Interviewer: The target is the bacterial 10 kDa chaperonin: MFKPVNRHVLIKNRAPKNDKETPMGILLPEDFNPTEERYICSHVIDWAEDIRFKLREGSKVIVDSSMIEEITVDNATYSIIQDNYIVGII

The starting nanobody, numbered sequentially rather than by an antibody scheme, is: QVQLVESGGGLVQPGGSLRLSCVDSRSILSMNQNNWYRQAPGKERELVAALFYRGGTDYADSVKGRFTISRDNAKNTVYLQMRDLKPEDTAVYYCNLERLFTNEEDPWGQGTQVTVSS

Backbone model:
């Protein structure tokens, strides 16, 4: 079970999106994302004890989407972000 | 593929109780948020109860104090204990897993009917 530490917030993975591969099997560069919302609403799952604001289970937060880190261990993908990239709680 | 099966619905008089069950074929309840929704005829589906990843719960205002969500991991089952039922609780109740750590879609059950009438 993943427990965030060091000011990290665990958020729900984003909705499924298309593979970066083209229909003909040609891989696009990792930085080729022509349209992506910079700030998105994310569902909070868990958080480090030392974050600098209060969260509750079920909080939704507005985050800088470019600062989300994805970590895959075995068959689970964890999306984490540091508290300084959370710009709002709703 | 995750399959969810609801049961425990039925006809009950006002003030009565029912316990709904939702069985998960893949034993993944604890790695996800577990939700109960309901949909009355002509209305939109609404969230009734949530069991969060950390074990906390939240409820719609209309059911607080009357409904309790819980989970038995050994039986792969999420429950909705409903007490002091009212005619306005009449609806189809759906369980749902909100997937947290995968890009797979959230599974839904087919629903179980709860009818509260005298």
């Amino acid at each position: 079970m993943f427990k965030p530490v060091n000011r990290h917030v665990l958020i729900k993975n984003r909705a499924p999106k298309n593979d970066k591969e083209t229909p003909m099997g040609i891989l696009l560069p990792e930085d080729f994302n022509p349209t992506e919302e910079r700030y998105i609403c994310s569902h909070v799952i868990d958080w480090a004890e030392d974050i600098r604001f209060k969260l509750r289970e079920g909080s939704k937060v507005i985050v800088d989407s470019s600062m989300i880190e994805e970590i895959t261990v075995d068959n689970a993908t964890y999306s984490i972000i540091q508290d300084n990239y959370i710009v709002g709680i709703i | 593929q995750v399959q969810l099966v609801e049961s425990g619905g039925g006809l009950v008089q006002p003030g009565g109780s029912l316990r709904l069950s939702c069985v998960d074929s893949r034993s993944i309840l604890s790695m996800n948020q577990n939700n109960w929704y309901r949909q009355a005829p002509g209305k939109e589906r609404e969230l009734v109860a949530a069991l969060f990843y950390r074990g906390g719960t939240d409820y719609a205002d209309s059911v607080k104090g009357r409904f309790t969500i819980s989970r038995d991991n050994a039986k792969n089952t999420v429950y909705l204990q409903m007490r002091d039922l009212k005619p306005e609780d009449t609806a189809v109740y759906y369980c749902n897993l909100e997937r947290l750590f995968t890009n797979e879609e959230d599974p839904w059950g087919q629903g179980t009917q709860v009818t509260v009438s005298s």

Designer: Every structure and binding outcome here is predicted by computation, not measured.

Interviewer: What happens in round one, with valine in place of the nanobody's Tyr53 and serine in place of Gly56?

Designer: The pair is predicted to be tolerated, but the starting design remains the incumbent. Tyr53 originally rests against the target's Met1 and Ile45, while Gly56 makes a backbone hydrogen bond to its Glu57. The variant's placement is uncertain, so its contacts cannot explain the tie.

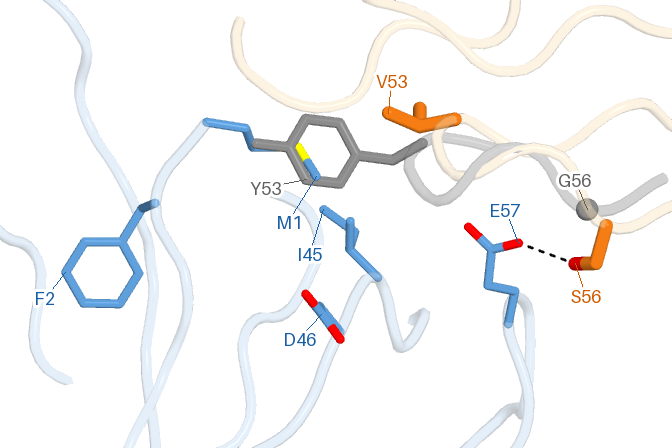
Valine at 53 and serine at 56 near target Met1, Ile45 and Glu57, with old side chains gray, new ones orange and target residues blue. The close-ups each come from a single predicted structure, whose polar contacts are dashed; the description keeps to bonds found in a majority of the models.

Interviewer: What about tryptophan in place of Phe52, in CDR2?

Designer: The modelled interaction gets stronger, making this the incumbent. Phenylalanine touches the target's Glu57 and Gly58; tryptophan also reaches Lys12 and His43, so its broader ring may help. Elsewhere, binder Gln33 gains a hydrogen bond to target Lys12 and Gly55 one to Glu57, while Glu98 loses its bond to His43.

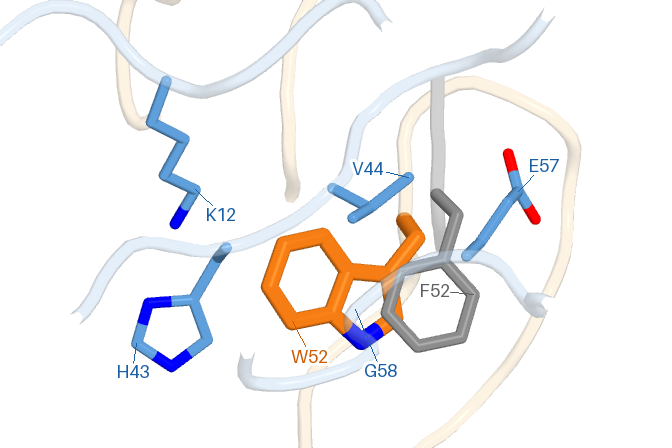
Tryptophan at 52 beside target Lys12, His43, Glu57 and Gly58.

Interviewer: And serine in place of Tyr53, with isoleucine in place of the binder's Asp58?

Designer: That is predicted to be severely damaging, and no reliable pose emerges. Serine offers little to replace tyrosine's packing against target Met1 and Ile45, and isoleucine cannot keep aspartate's salt bridge with target Arg56. Either loss could matter.

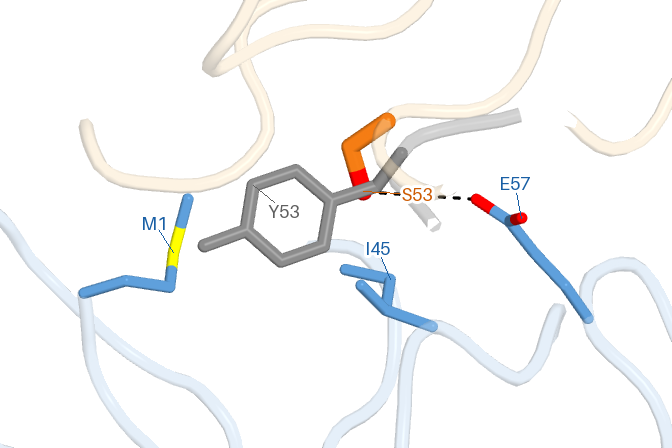
Serine at 53 near target Met1, Ile45 and Glu57.

Interviewer: Round four puts leucine in place of Trp52, valine in place of Tyr53 and aspartate in place of Asn103. How does it fare?

Designer: The combination is predicted to be advantageous and becomes the incumbent. Leucine touches only target Glu57. Valine keeps Met1, gives up Ile45 and adds a backbone hydrogen bond to Glu57. Position 103 has no lasting contact before or after. Smaller side chains may let CDR2 settle better, though no single substitution can take the credit.

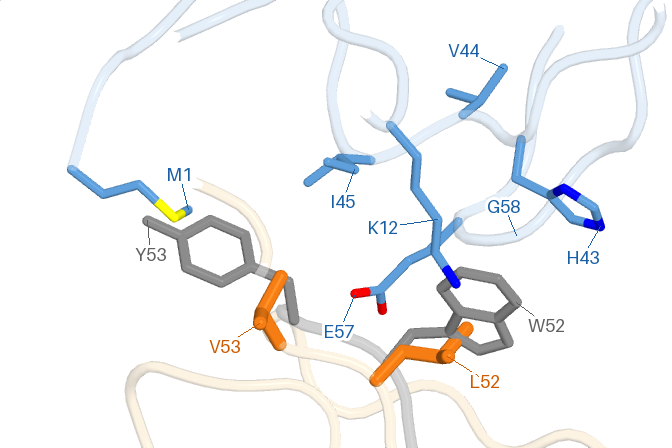
Leucine at 52 and valine at 53, with target Met1, Ile45 and Glu57.

Interviewer: Next, isoleucine in place of Leu52 and tyrosine in place of Leu100?

Designer: The modelled interaction gets much weaker. In the incumbent, Leu52 leans on target Glu57, while Leu100, in CDR3, lies against Lys12 and hydrogen-bonds through backbone to Asn13. The variant cannot be placed confidently; isoleucine's branching or tyrosine's bulk might fit poorly.

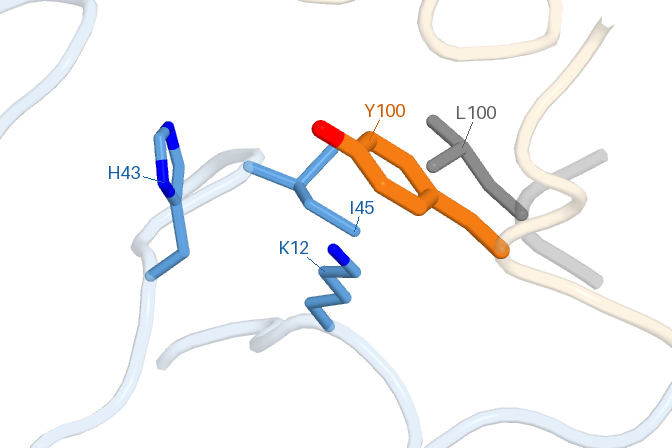
Tyrosine at 100 near target Lys12, His43 and Ile45.

Interviewer: What does aspartate in place of Gln33 do in CDR1?

Designer: It is predicted to be neutral, so the incumbent stays. A hydrogen bond to target Lys12 becomes a salt bridge. The charges complement each other, but the cost of shedding water from them may cancel the gain.

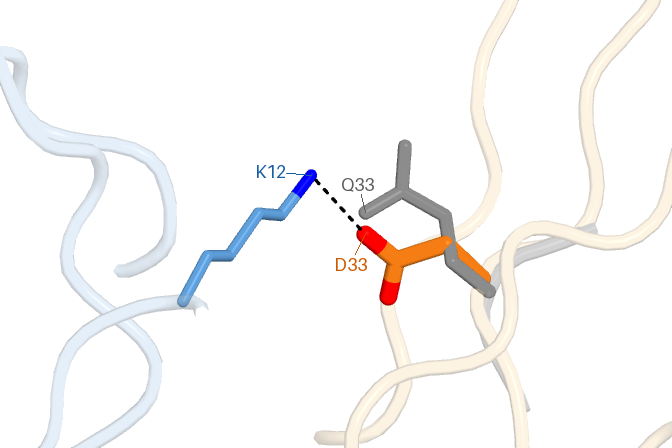
Aspartate at 33 with target Lys12.

Interviewer: How about serine in place of Phe101?

Designer: This alone is predicted to be highly deleterious, leaving no dependable pose. Phe101 nestles among the target's Met1, Leu10, Ile45, Ala76 and Tyr78, and its backbone pairs with that of Thr77. Small, polar serine presumably leaves this hydrophobic patch unfilled.

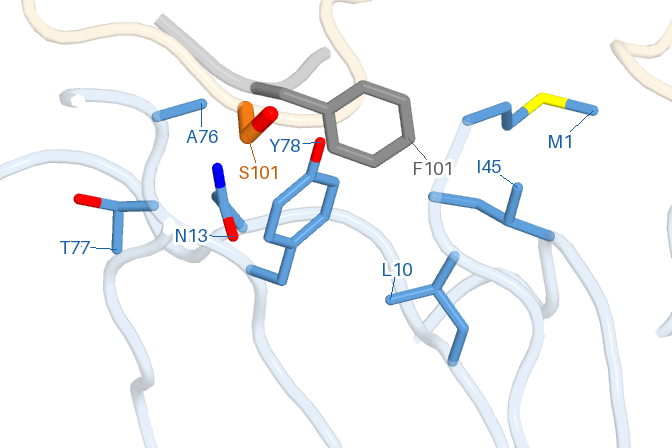
Serine at 101 amid target Leu10, Ile45, Ala76 and Tyr78.

Interviewer: And arginine in place of Leu52?

Designer: The modelled interaction weakens sharply. Leucine lies against target Glu57, so a positive charge might seem attractive, yet the variant finds no convincing placement. The spot probably suits a nonpolar surface better than a long, charged chain.

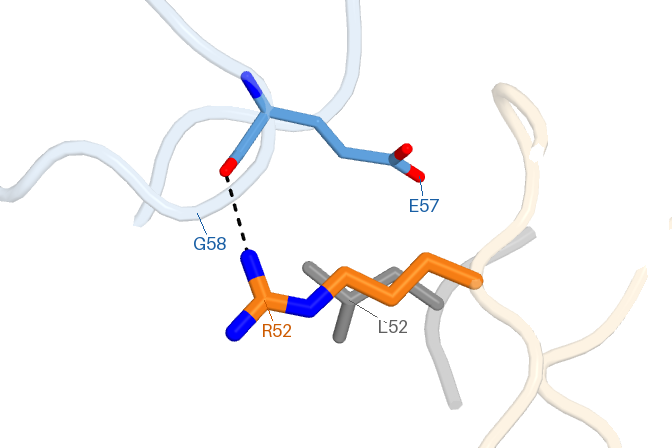
Arginine at 52 near target Glu57 and Gly58.

Interviewer: Round nine has threonine in place of Ile28, phenylalanine in place of Leu52, tyrosine in place of Val53 and leucine in place of Arg99. What follows?

Designer: Together they are predicted to be very damaging. The restored rings regain target Gly58 and Ile45, but position 53 loses its backbone bond to Glu57. Binder Gln33 and Leu100 also lose hydrogen bonds, to target Lys12 and Asn13. Leu99 only grazes Lys12, and position 28 stays out of steady contact. The extra packing may not repay the lost bonds.

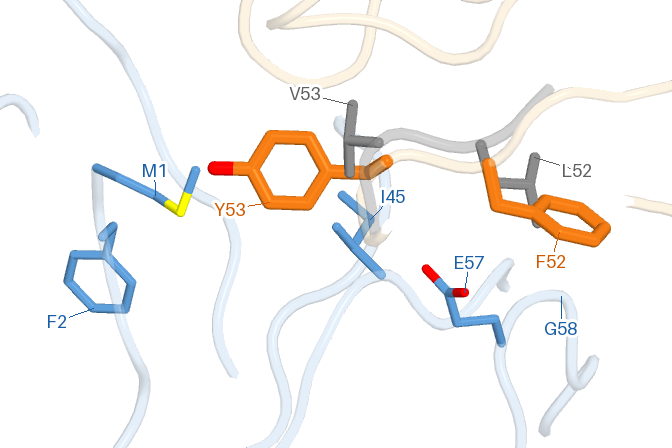
Phenylalanine at 52 and tyrosine at 53, with target Met1, Ile45, Glu57 and Gly58.

Interviewer: What of asparagine in place of Met31 and serine in place of Gly56?

Designer: They are predicted to be beneficial, giving a new incumbent. Serine keeps the backbone bond to target Glu57 and adds packing and another hydrogen bond there, as suits a hydroxyl beside a carboxylate. Asn31 brushes target Met1, where methionine had no steady contact. Either could contribute.

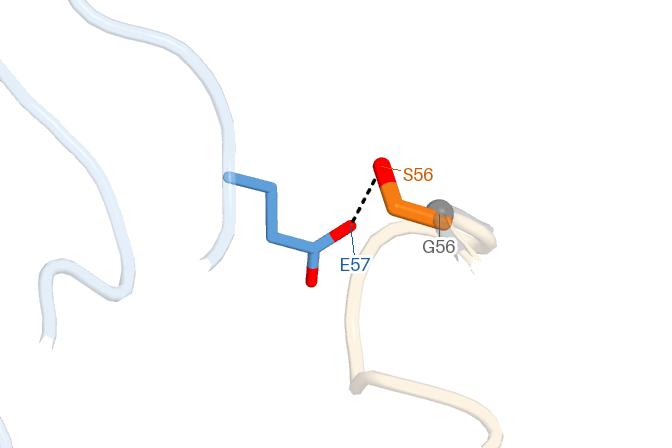
Serine at 56 beside target Glu57.

Interviewer: Now lysine in place of Arg54, isoleucine in place of Leu100 and tryptophan in place of Phe101?

Designer: The modelled interaction gets far weaker, although most contacts survive. Lysine keeps the salt bridge with target Asp46 and the backbone bond to Glu57. Ile100 and Val53 both pick up target Ile45, while tryptophan loses Met1 but retains the remaining hydrophobic patch. These contacts don't explain so large a drop.

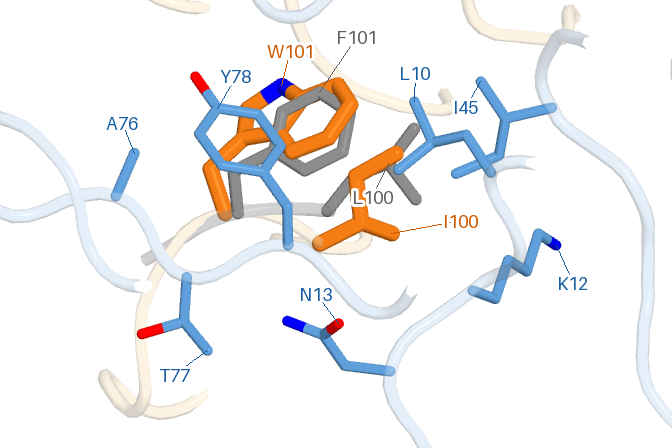
Isoleucine at 100 and tryptophan at 101, with target Leu10, Lys12, Ile45 and Tyr78.

Interviewer: What happens with arginine in place of both Gly55 and Ser56?

Designer: A heavily damaging effect is predicted, with no trustworthy pose. Both original residues make backbone bonds to target Glu57. Two long cations might crowd this turn or be repelled by the target's Arg56.

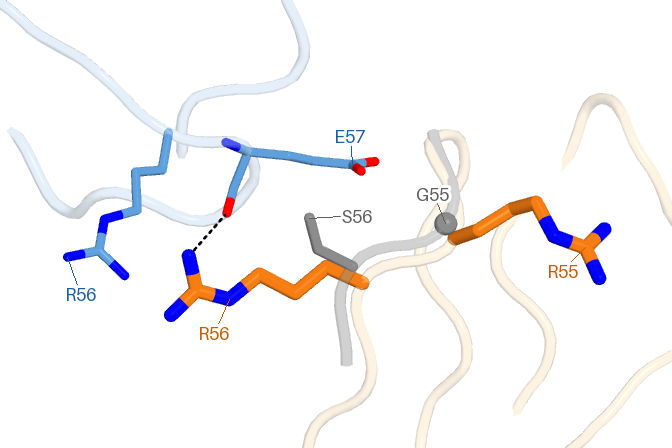
Arginines at binder positions 55 and 56 near target Arg56 and Glu57.

Interviewer: And tyrosine in place of Arg54, with lysine in place of Gly55?

Designer: That pair is predicted to be strongly deleterious, and its placement is unresolved. Tyrosine cannot reproduce arginine's salt bridge with target Asp46, and replacing glycine may strain the backbone that bonds to Glu57.

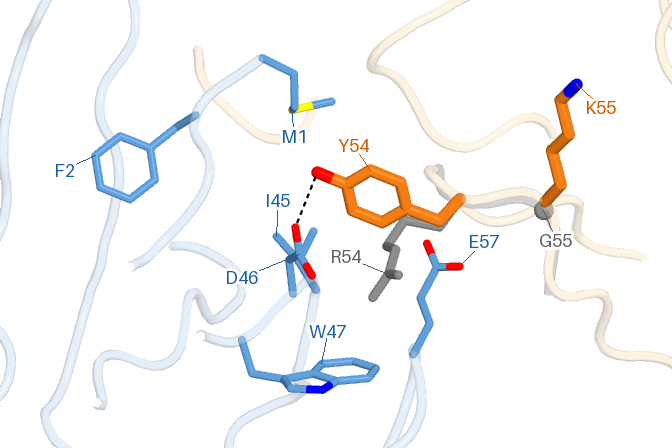
Tyrosine at 54 and lysine at 55 near target Asp46, Trp47 and Glu57.

Interviewer: Suppose tyrosine in place of Arg54 and lysine in place of Gly55 come with tyrosine in place of Phe101?

Designer: Again the modelled interaction is much weaker, without a settled pose. A hydroxyl might sit badly in the hydrophobic patch around target Leu10 and Ile45, but the other two substitutions already do heavy damage, so Tyr101 cannot be judged.

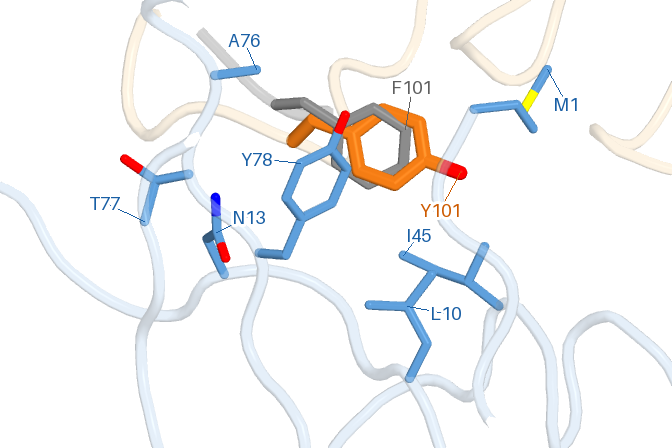
Tyrosine at 101 near target Leu10, Ile45 and Tyr78.

Interviewer: Does aspartate in place of Gln33 behave differently in the current incumbent?

Designer: It is again predicted to be tolerated, with no clear gain, and is not kept. The hydrogen bond to target Lys12 once more becomes a salt bridge, suggesting that either partner serves this lysine.

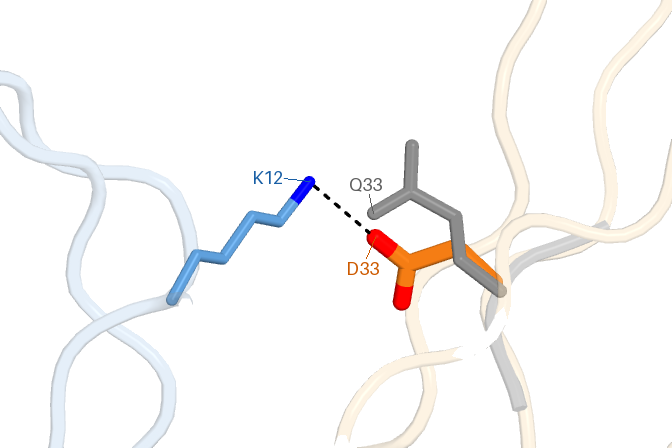
Aspartate at 33 and the target's Lys12.

Interviewer: What about threonine in place of Leu52, glutamate in place of Ser56, and valine in place of both Phe101 and Thr102?

Designer: The set is predicted to be deeply damaging and yields no credible pose. Positions 52 and 56 both adjoin target Glu57, which could repel an incoming glutamate. Valine probably underfills Phe101's patch, while Thr102 had only faint contact with target Asn75. The blame cannot be divided.

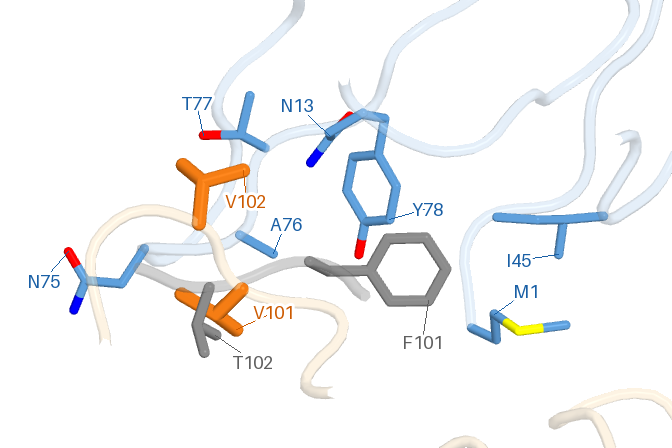
Valines at 101 and 102, overlaid on the earlier design's pose, near target Ile45, Asn75 and Tyr78.

Interviewer: Round seventeen brings arginine in place of Ile28, isoleucine in place of Leu29, aspartate in place of Gln33 and glycine in place of Ser56. What is the outcome?

Designer: The modelled interaction gets stronger, and all four are kept. Asp33 forms its salt bridge with target Lys12, glycine retains only the backbone bond to Glu57, and binder Arg54 gains packing against target Met1. Positions 28 and 29 have no stable contact either way. Since aspartate alone was neutral, the cause is unclear, but serine's extra contacts appear dispensable.

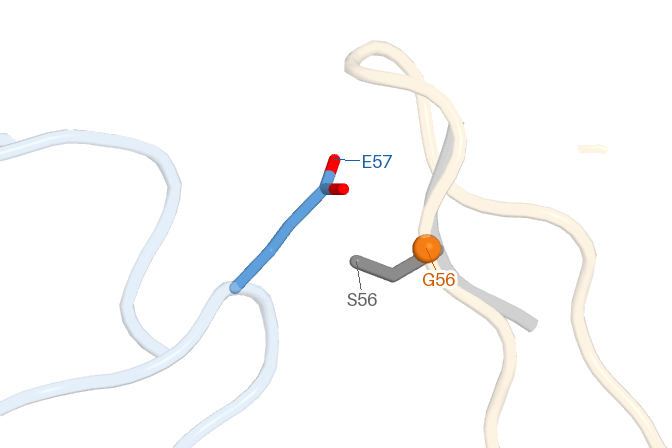
Glycine at 56 beside target Glu57.

Interviewer: Which design is best overall?

Designer: That last one, predicted to bind far better than the start, though its interface is modelled with only moderate confidence: QVQLVESGGGLVQPGGSLRLSCVDSRSRISNNDNNWYRQAPGKERELVAALLVRGGTDYADSVKGRFTISRDNAKNTVYLQMRDLKPEDTAVYYCNLERLFTDEEDPWGQGTQVTVSS

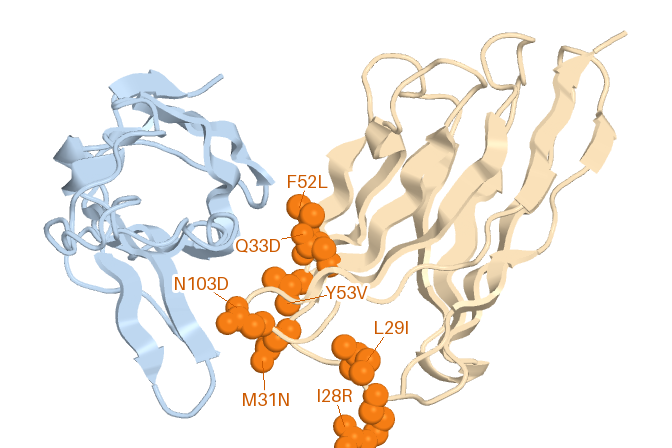
The final complex, with the target pale blue, the binder pale orange and side chains differing from the start as orange spheres.

Interviewer: So what does this target want from a binder?

Designer: The predictions favor phenylalanine at binder position 101, covering the target's Met1, Leu10, Ile45, Ala76 and Tyr78 while pairing backbones with Thr77. In CDR2, they favor nonpolar Leu52 and Val53, Arg54 bridging to target Asp46, and small residues at 55 and 56, with backbone bonds from 53 through 56 to target Glu57. The target's Lys12 is served by binder Glu98, aspartate or glutamine at 33, and Leu100, which also bonds to target Asn13.

They argue against serine at 101 and arginine at 52 and, less certainly because the substitutions came in groups, against long charged side chains at 55 and 56 or losing Arg54. An added contact or salt bridge does not by itself ensure stronger predicted binding.